The target is the biofilm growth-associated repressor: MSTTTIEQSPNDMADTGRPLKQADMEALGQAAECLRTLAHPVRIRMVQLLLHNRYTVGELAEDCGVLENVASEHLRLMQRCGFFTSERDGRRVYYRVAEPHLERMLDCIEGRFQPDC

The starting design is a 94-residue minibinder: SITQRDVAIATNHFFLDLIGKHMPGFIPPGLDWENMDPEELIKAIREKNRDDPELRDLFQRLLDLHRRAAAGDQNTHEEDLEVQERILIAMARQ

Co-folded model of the target and the binder:
């Protein structure tokens, strides 16, 4: 967001094969963190659940077999990466999937109709 | 329940989708990568990038890890993440 470098270099995205710029290094670090965030059995289970419905932290904690504070931390990590989003409805906060890339990744795990998992 | 093998397979699939959508210059042009078997996609990307020894070797490692996970290995996930991160760094240097 505060990538002011953006714009002063009108063509830098065509700069192939070159040393990393500071903005590129930050985006890269975030992508790697998000891959690590996704790579967890509880967080993948949450993706399975949230692709089909919205749920509160308590409902997710119960289904995943973890304490609510543990589920809250998983949800915070997933929300920080943009994988999940939340919405308040009355006194409760519901979560749902926000990242479209998540829809396809489970096809391989479920093995139902897959291309080739 | 979600196993470590499942985690590795899912995150690799997500990783390949990111490459296709955000770094398509590393994929052979015209390839229907969204519908390809991950093993075949990794092989195609490795071949397209074979003149960069670092990328070629990293995609070979990714291919080997994918094959181990597909065969049931439950212990590939940390190395998968390391290889994926190194690929991102190598691609950003292009």
């Amino acid at each position: 967001m505060s990538t002011t470098t953006i714009e002063q270099s009108p063509n830098d995205m065509a700069d192939t094969g070159r040393p990393l710029k500071q903005a590129d290094m930050e985006a890269l670090g975030q992508a790697a963190e998000c891959l690590r965030t996704l790579a967890h059995p509880v967080r993948i289970r949450m993706v399975q659940l949230l692709l089909h419905n919205r749920y509160t932290v308590g409902e997710l904690a119960e289904d995943c077999g973890v304490l609510e504070n543990v589920a809250s931390e998983h949800l915070r990590l997933m929300q920080r990466c943009g994988f999940f989003t939340s919405e308040r409805d009355g006194r409760r906060v519901y979560y749902r999937v926000a990242e479209p890339h998540l829809e396809r990744m489970l096809d391989c795990i479920e093995g139902r109709f897959q291309p080739d998992c | 329940s979600i196993t470590q093998r499942d985690v590795a397979i899912a995150t690799n699939h997500f990783f390949l989708d990111l490459i296709g959508k955000h770094m398509p210059g590393f994929i052979p042009p015209g390839l229907d990568w969204e519908n390809m078997d991950p093993e075949e996609l990794i092989k195609a990307i490795r071949e397209k990038n074979r003149d960069d020894p670092e990328l070629r070797d990293l995609f070979q490692r990714l291919l080997d890890l994918h094959r181990r996970a597909a065969a049931g290995d439950q212990n590939t996930h940390e190395e998968d993440l390391e290889v994926q991160e190194r690929i991102l760094i190598a691609m950003a240097r292009q």

The site is a largely nonpolar surface on the target, including Leu35, Leu38, Ala39, Pro41, Met105 and Ile109, with His101 alongside. The binder lays helix 1 across it, supported by helix 4, and forms salt bridges with target Arg36 and Arg104. All structures here are computer models, and effects on binding are predicted from them rather than measured. Each mutant is made from and compared with the current lead, initially the starting design.

What happens on mutating binder Asp17 to Glu, in helix 1?

The modelled interface deteriorates. Asp17 hydrogen-bonds to target His101 and forms a salt bridge with Arg104, whereas Glu only grazes His101. Binder Phe14 also loses target Leu102, and binder Glu34 its backbone hydrogen bond to Arg104. The charge is unchanged, so the extra methylene probably places the carboxylate poorly.

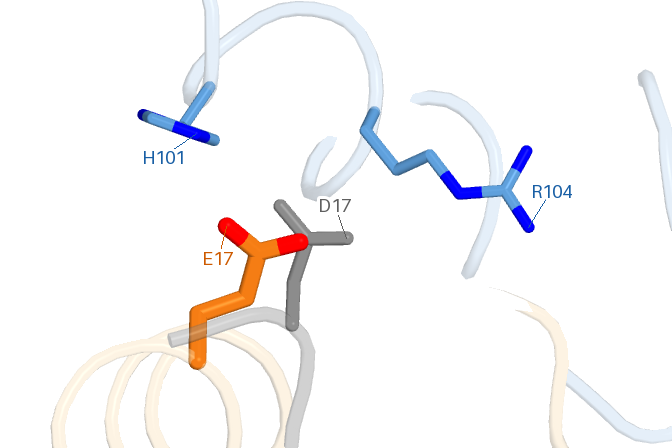
Asp17 to Glu, with the old side chain gray, the new one orange, and target His101 and Arg104 blue. Throughout, dashed lines are the polar contacts of just the one model drawn; the description keeps to bonds found in a majority of the models.

How does Gln94 to Asn, at the binder's C-terminus, fare?

The modelled interface holds about steady. Gln brushes target Thr16, Gly17 and Arg18, and the shorter amide brushes Arg18 and Leu20. Neither seems to contribute much, and Gln stays.

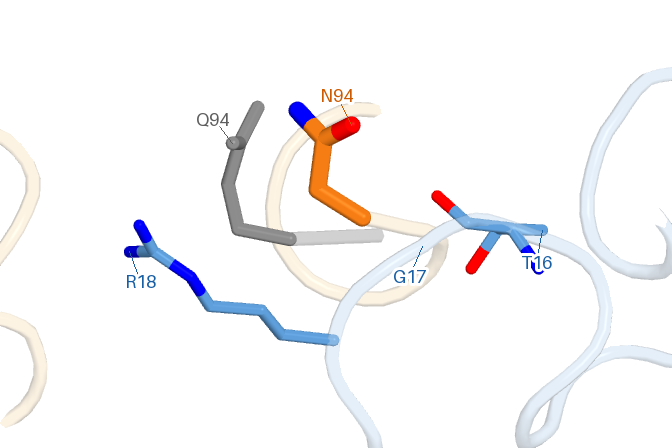
Gln94 to Asn beside target Thr16, Gly17 and Arg18.

What follows from Asp6 to Thr, early in the binder's first helix?

The modelled interface deteriorates sharply. Asp6 rests against target Ile109, but the mutant cannot be placed reliably on the target. Thr removes the charge and branches close to the backbone, which suits helices poorly; either could matter.

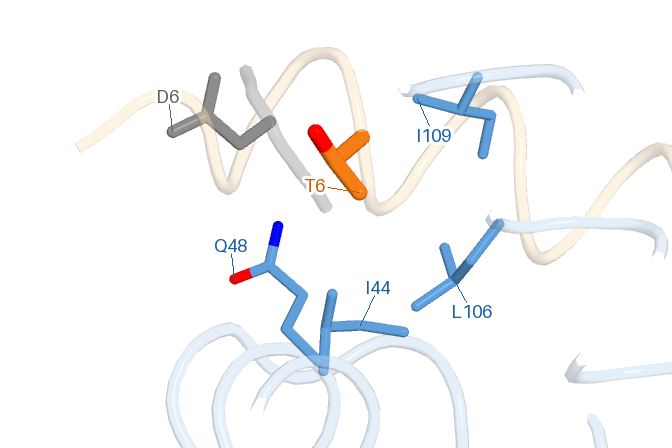
Asp6 to Thr with target Ile44, Gln48, Leu106 and Ile109.

What about binder Thr11 to Trp, midway along that helix?

This brings a large deterioration in the modelled interface. Thr11 sits against target Leu38 and Ala39, and with Trp no dependable arrangement of the complex emerges. The bulky indole probably cannot fit where the two proteins approach so closely.

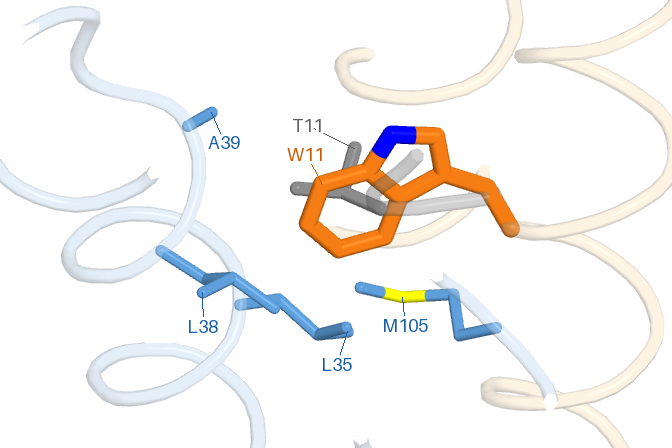
Thr11 to Trp with target Leu35, Leu38, Ala39 and Met105.

What does binder His22 to Tyr do at the end of helix 1?

It leaves the modelled interface about level. His22 scarcely reaches target His101, while Tyr lies against it and adds a hydrogen bond. That bond may merely replace one with water, and the mutation is not kept.

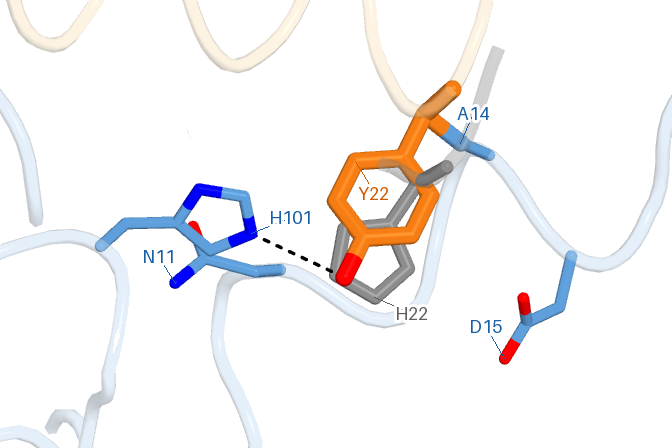
His22 to Tyr with target Asn11, Ala14, Asp15 and His101.

How does binder Ala10 to Leu, also in helix 1, turn out?

The modelled interface deteriorates greatly. Ala10 touches target Met105; Leu also reaches Leu38, Ile44 and Ile109, but the binder shifts. Despite new packing elsewhere, binder Asp17 and Glu34 lose their bonds to target Arg104, and binder Phe14 loses target Leu102. The larger side chain seems to wedge the helix out of its seat.

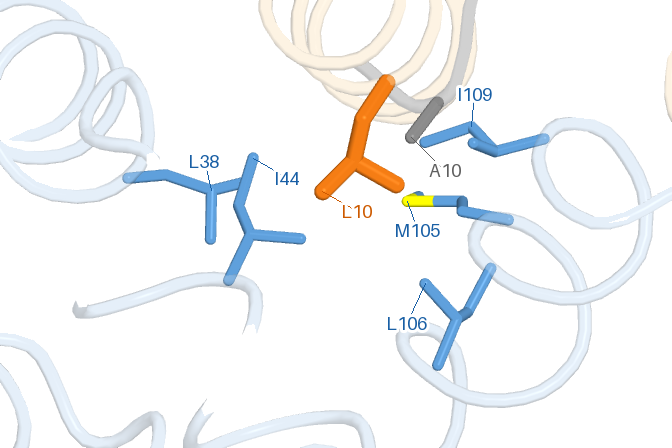
Ala10 to Leu among target Leu38, Ile44, Met105, Leu106 and Ile109.

What comes of binder Asp6 to Ile?

The modelled interface deteriorates severely. A nonpolar residue might seem a natural partner for target Ile109, which Asp touches, yet the mutant's placement is uncertain. Ile and Thr are both uncharged and beta-branched, so the two mutants cannot separate the effect of charge from that of shape.

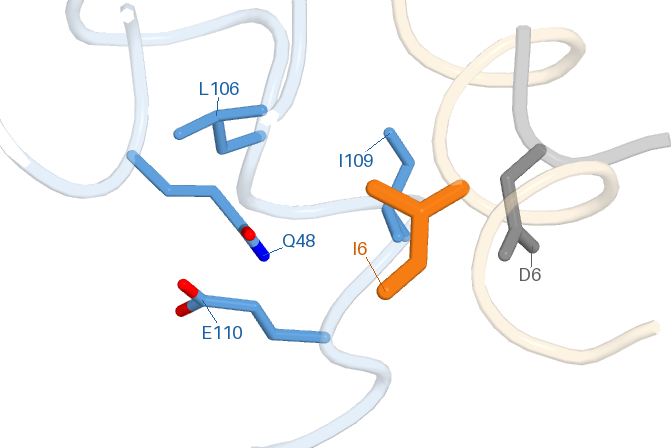
Asp6 to Ile, laid onto the current lead's pose, with target Gln48, Leu106, Ile109 and Glu110.

What is the effect of Phe15 to Tyr, in the binder's helix 1?

A steep deterioration of the modelled interface follows. Phe15 lies against target Leu35, whereas the Tyr mutant finds no convincing position. The only addition is a hydroxyl, which may be crowded or cut off from water on this nonpolar patch.

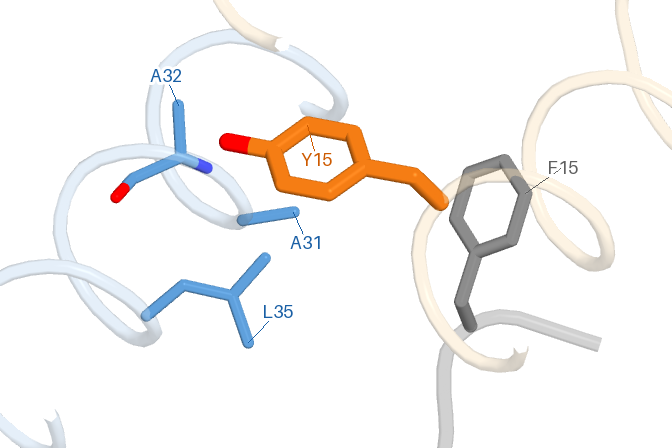
Phe15 to Tyr with target Ala31, Ala32 and Leu35.

And Gln84 to Trp, in the binder's helix 4?

Here the modelled interface deteriorates badly. Gln84 only skims target Leu35, and the complex with Trp cannot be modelled reliably. A light contact need not mean spare room, and the large ring may collide with the target or the binder itself.

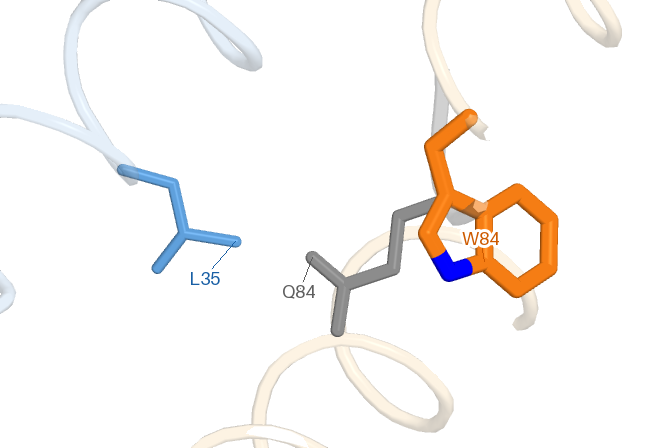
Gln84 to Trp beside target Leu35.

What does Ala70 to Arg do in the binder's helix 3?

The modelled interface improves, and this mutant becomes the current lead. Neither Ala nor Arg keeps a consistent contact with the target, although binder Pro38 now meets target Cys108. The effect may be indirect; the contacts do not settle its cause.

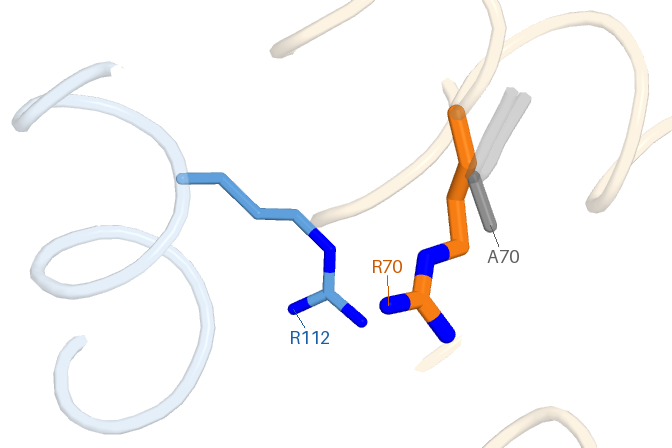
Ala70 to Arg with target Arg112.

How does binder Val7 to Tyr, in helix 1, compare?

It makes the modelled interface deteriorate sharply. Val7 nestles against target Ala39, His40 and Pro41, while Tyr leaves the binder without a trustworthy placement. This target loop probably leaves too little space for a long aromatic side chain.

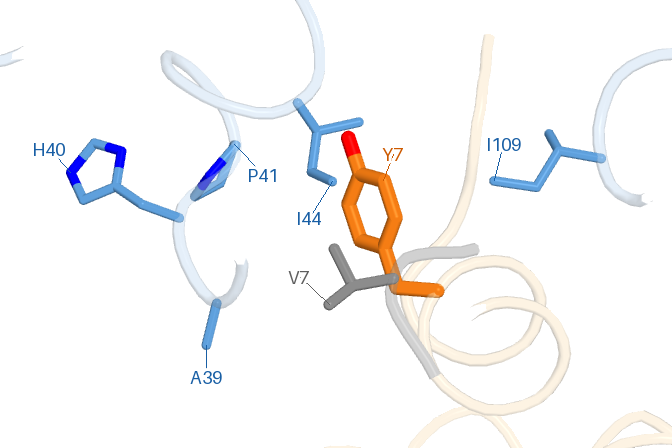
Val7 to Tyr with target Ala39, His40, Pro41, Ile44 and Ile109.

What happens with Asp37 to Ser, in the binder loop before helix 2?

The modelled interface improves, so Ser37 joins Arg70 in the current lead. Asp37 has no lasting target contact in the preceding lead, and in the starting design it lies near the like-charged target Asp116. Ser hydrogen-bonds to the Asp116 backbone and rests against Asp116 and Cys117, while binder Pro38 and Arg70 also reach Cys117. Removing the repulsion plausibly lets the target's C-terminal tail settle.

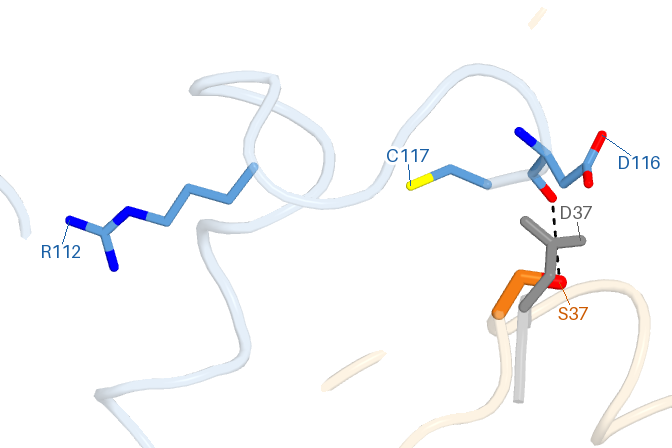
Asp37 to Ser with target Arg112, Asp116 and Cys117.

What results from binder Phe15 to Leu?

Little changes in the modelled interface overall, and Phe stays. Leu gives up target Leu35, and binder His13 and Asp17 lose their bonds to target Arg104. In apparent compensation, binder Leu18 and His22 engage target His101, and binder Leu88 meets target Ala31. A smaller nonpolar residue is thus tolerated where Tyr is not.

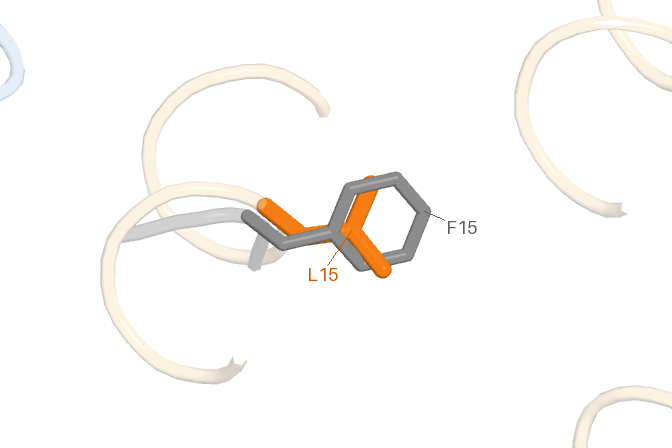
Phe15 to Leu, with the old binder laid onto the new pose and no target residue near enough to draw.

How does Pro38 to Met, at the start of the binder's helix 2, fare?

The modelled interface deteriorates. Pro38 presses on target Cys108 and Cys117, but Met merely grazes Asp116. Binder Ala10 gains target Ile109, while binder Phe14 loses target Leu35. Proline's compact, rigid ring may support the target's tail better than a flexible chain can.

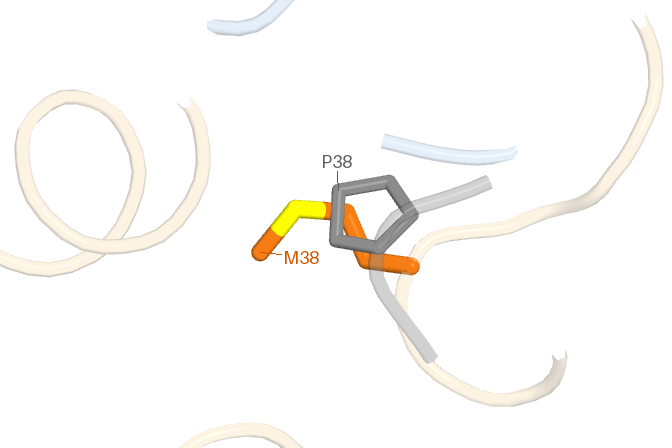
Pro38 to Met, with the old binder overlaid on the new pose and no target residue within drawing range.

What about Gln4 to Arg, near the beginning of the binder's helix 1?

The modelled interface is essentially unchanged. Both side chains make only glancing contact with target Pro41, and the new charge appears to find no partner. Gln is retained.

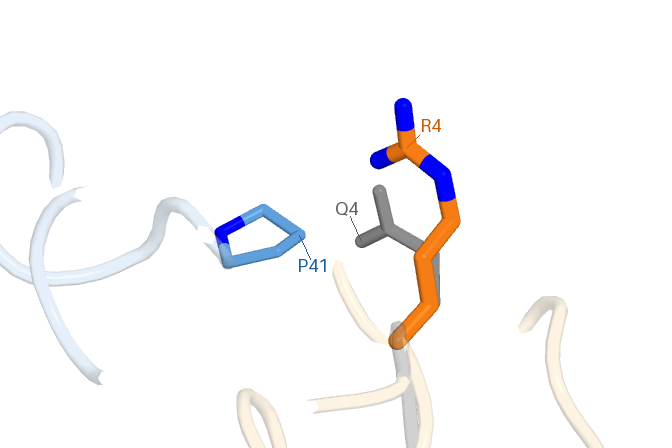
Gln4 to Arg beside target Pro41.

What follows from Met23 to Tyr, in the binder loop after helix 1?

The modelled interface deteriorates heavily. Neither residue holds a target contact, though binder Val7 gains target Ile44 and binder Thr11 loses target Leu38. These small changes hardly explain so large an effect; Tyr may disturb the binder's own packing.

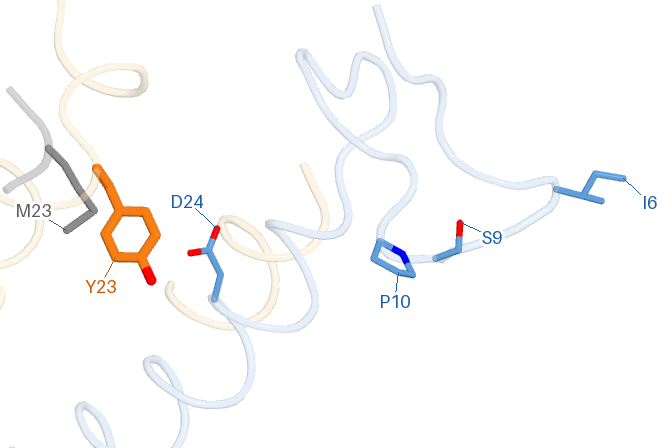
Met23 to Tyr with target Ile6, Ser9, Pro10 and Asp24.

How does binder Asp17 to Leu turn out?

It improves the modelled interface and is carried into the current lead. Asp touches target His101 and forms a salt bridge with Arg104, whereas Leu lies against both. Binder Trp33 and Glu34 also engage His101 and binder Ile9 reaches target Cys108, although binder Phe14 loses target Leu35. Nonpolar contact with the histidine ring and arginine chain, perhaps helped by leucine's preference for helices, seems to outweigh the lost charge pair.

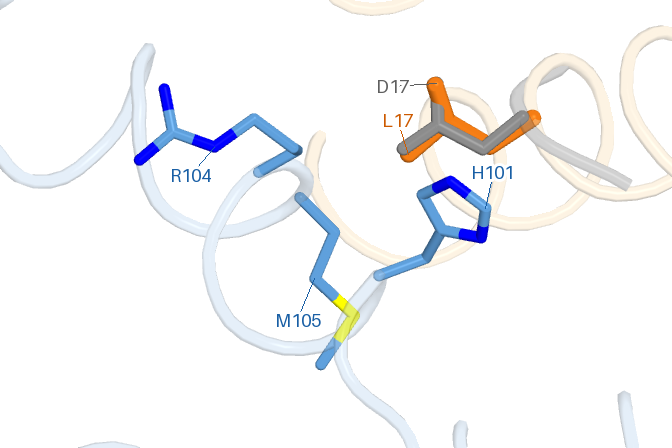
Asp17 to Leu with target His101, Arg104 and Met105.

What does binder Gln94 to Met do?

The modelled interface stays much the same. Gln now brushes target Met13, Ala14 and Asp15, while Met makes a backbone hydrogen bond to Arg18. As with Asn, the chain end is probably too mobile to matter much, and the mutation is not kept.

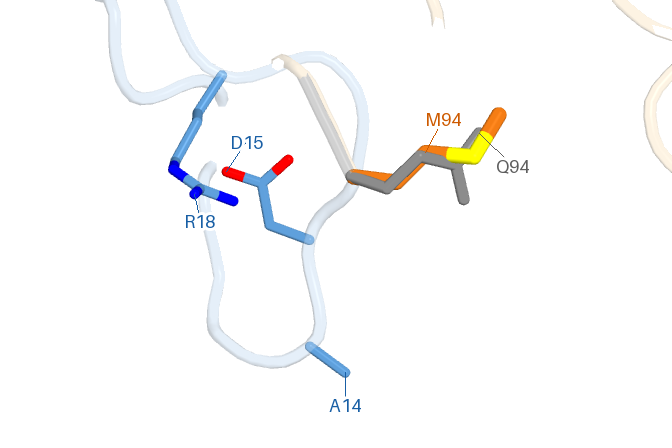
Gln94 to Met with target Ala14, Asp15 and Arg18.

What is the effect of Ala92 to Thr, late in the binder's helix 4?

The modelled interface shows no clear change. Ala touches target Leu28 and Thr touches Asp24 instead, apparently an even exchange at the edge of the site. Ala stays.

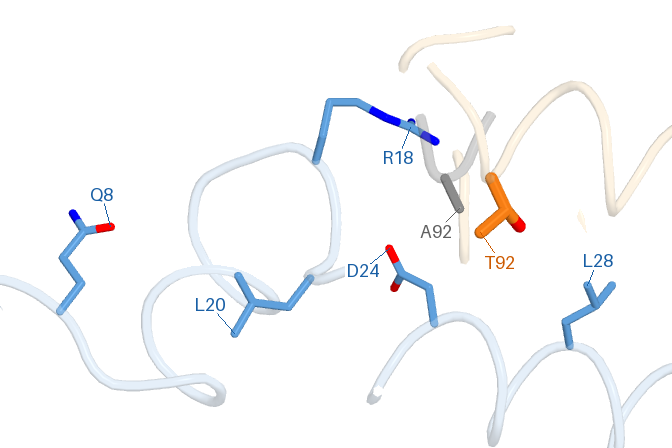
Ala92 to Thr with target Gln8, Arg18, Leu20, Asp24 and Leu28.

The best design combines Asp17 to Leu, Asp37 to Ser and Ala70 to Arg, and its confidently modelled interface is greatly improved over the start: SITQRDVAIATNHFFLLLIGKHMPGFIPPGLDWENMSPEELIKAIREKNRDDPELRDLFQRLLDLHRRARAGDQNTHEEDLEVQERILIAMARQ

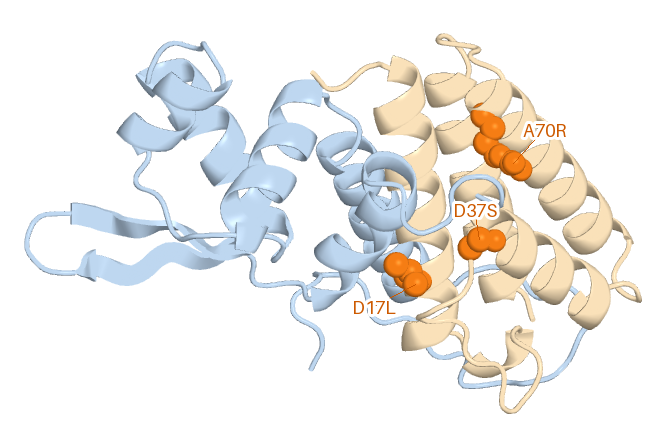
The final complex, with the target pale blue, the binder pale orange and the side chains that differ from the start as orange spheres.

The predictions favor a binder whose first helix fits closely against the target. Binder Val7, Ala10 and Thr11 supply compact side chains facing target residues 38 to 41 and Met105. Binder Phe14, never varied here, sits centrally among target Leu38, Phe83, His101, Leu102 and Met105, with binder Ile2 and Leu81 adding nonpolar support. Binder position 6 does best with Asp among the residues tried, position 15 accepts Phe or Leu, and position 17 prefers Leu to either acid. Toward the target's C-terminal tail, the models favor a small, neutral hydrogen-bonding residue at binder position 37, Pro at 38 and Arg at 70.

The predictions argue against bulky replacements at binder positions 7, 10, 11 and 84, Thr or Ile at 6, Tyr at 15 or 23, and a negative charge beside target Asp116. The mutations tried at binder positions 4, 22, 92 and 94 make little difference. Extra contacts alone are a poor guide to predicted binding, especially when they come with a shift in how the binder sits.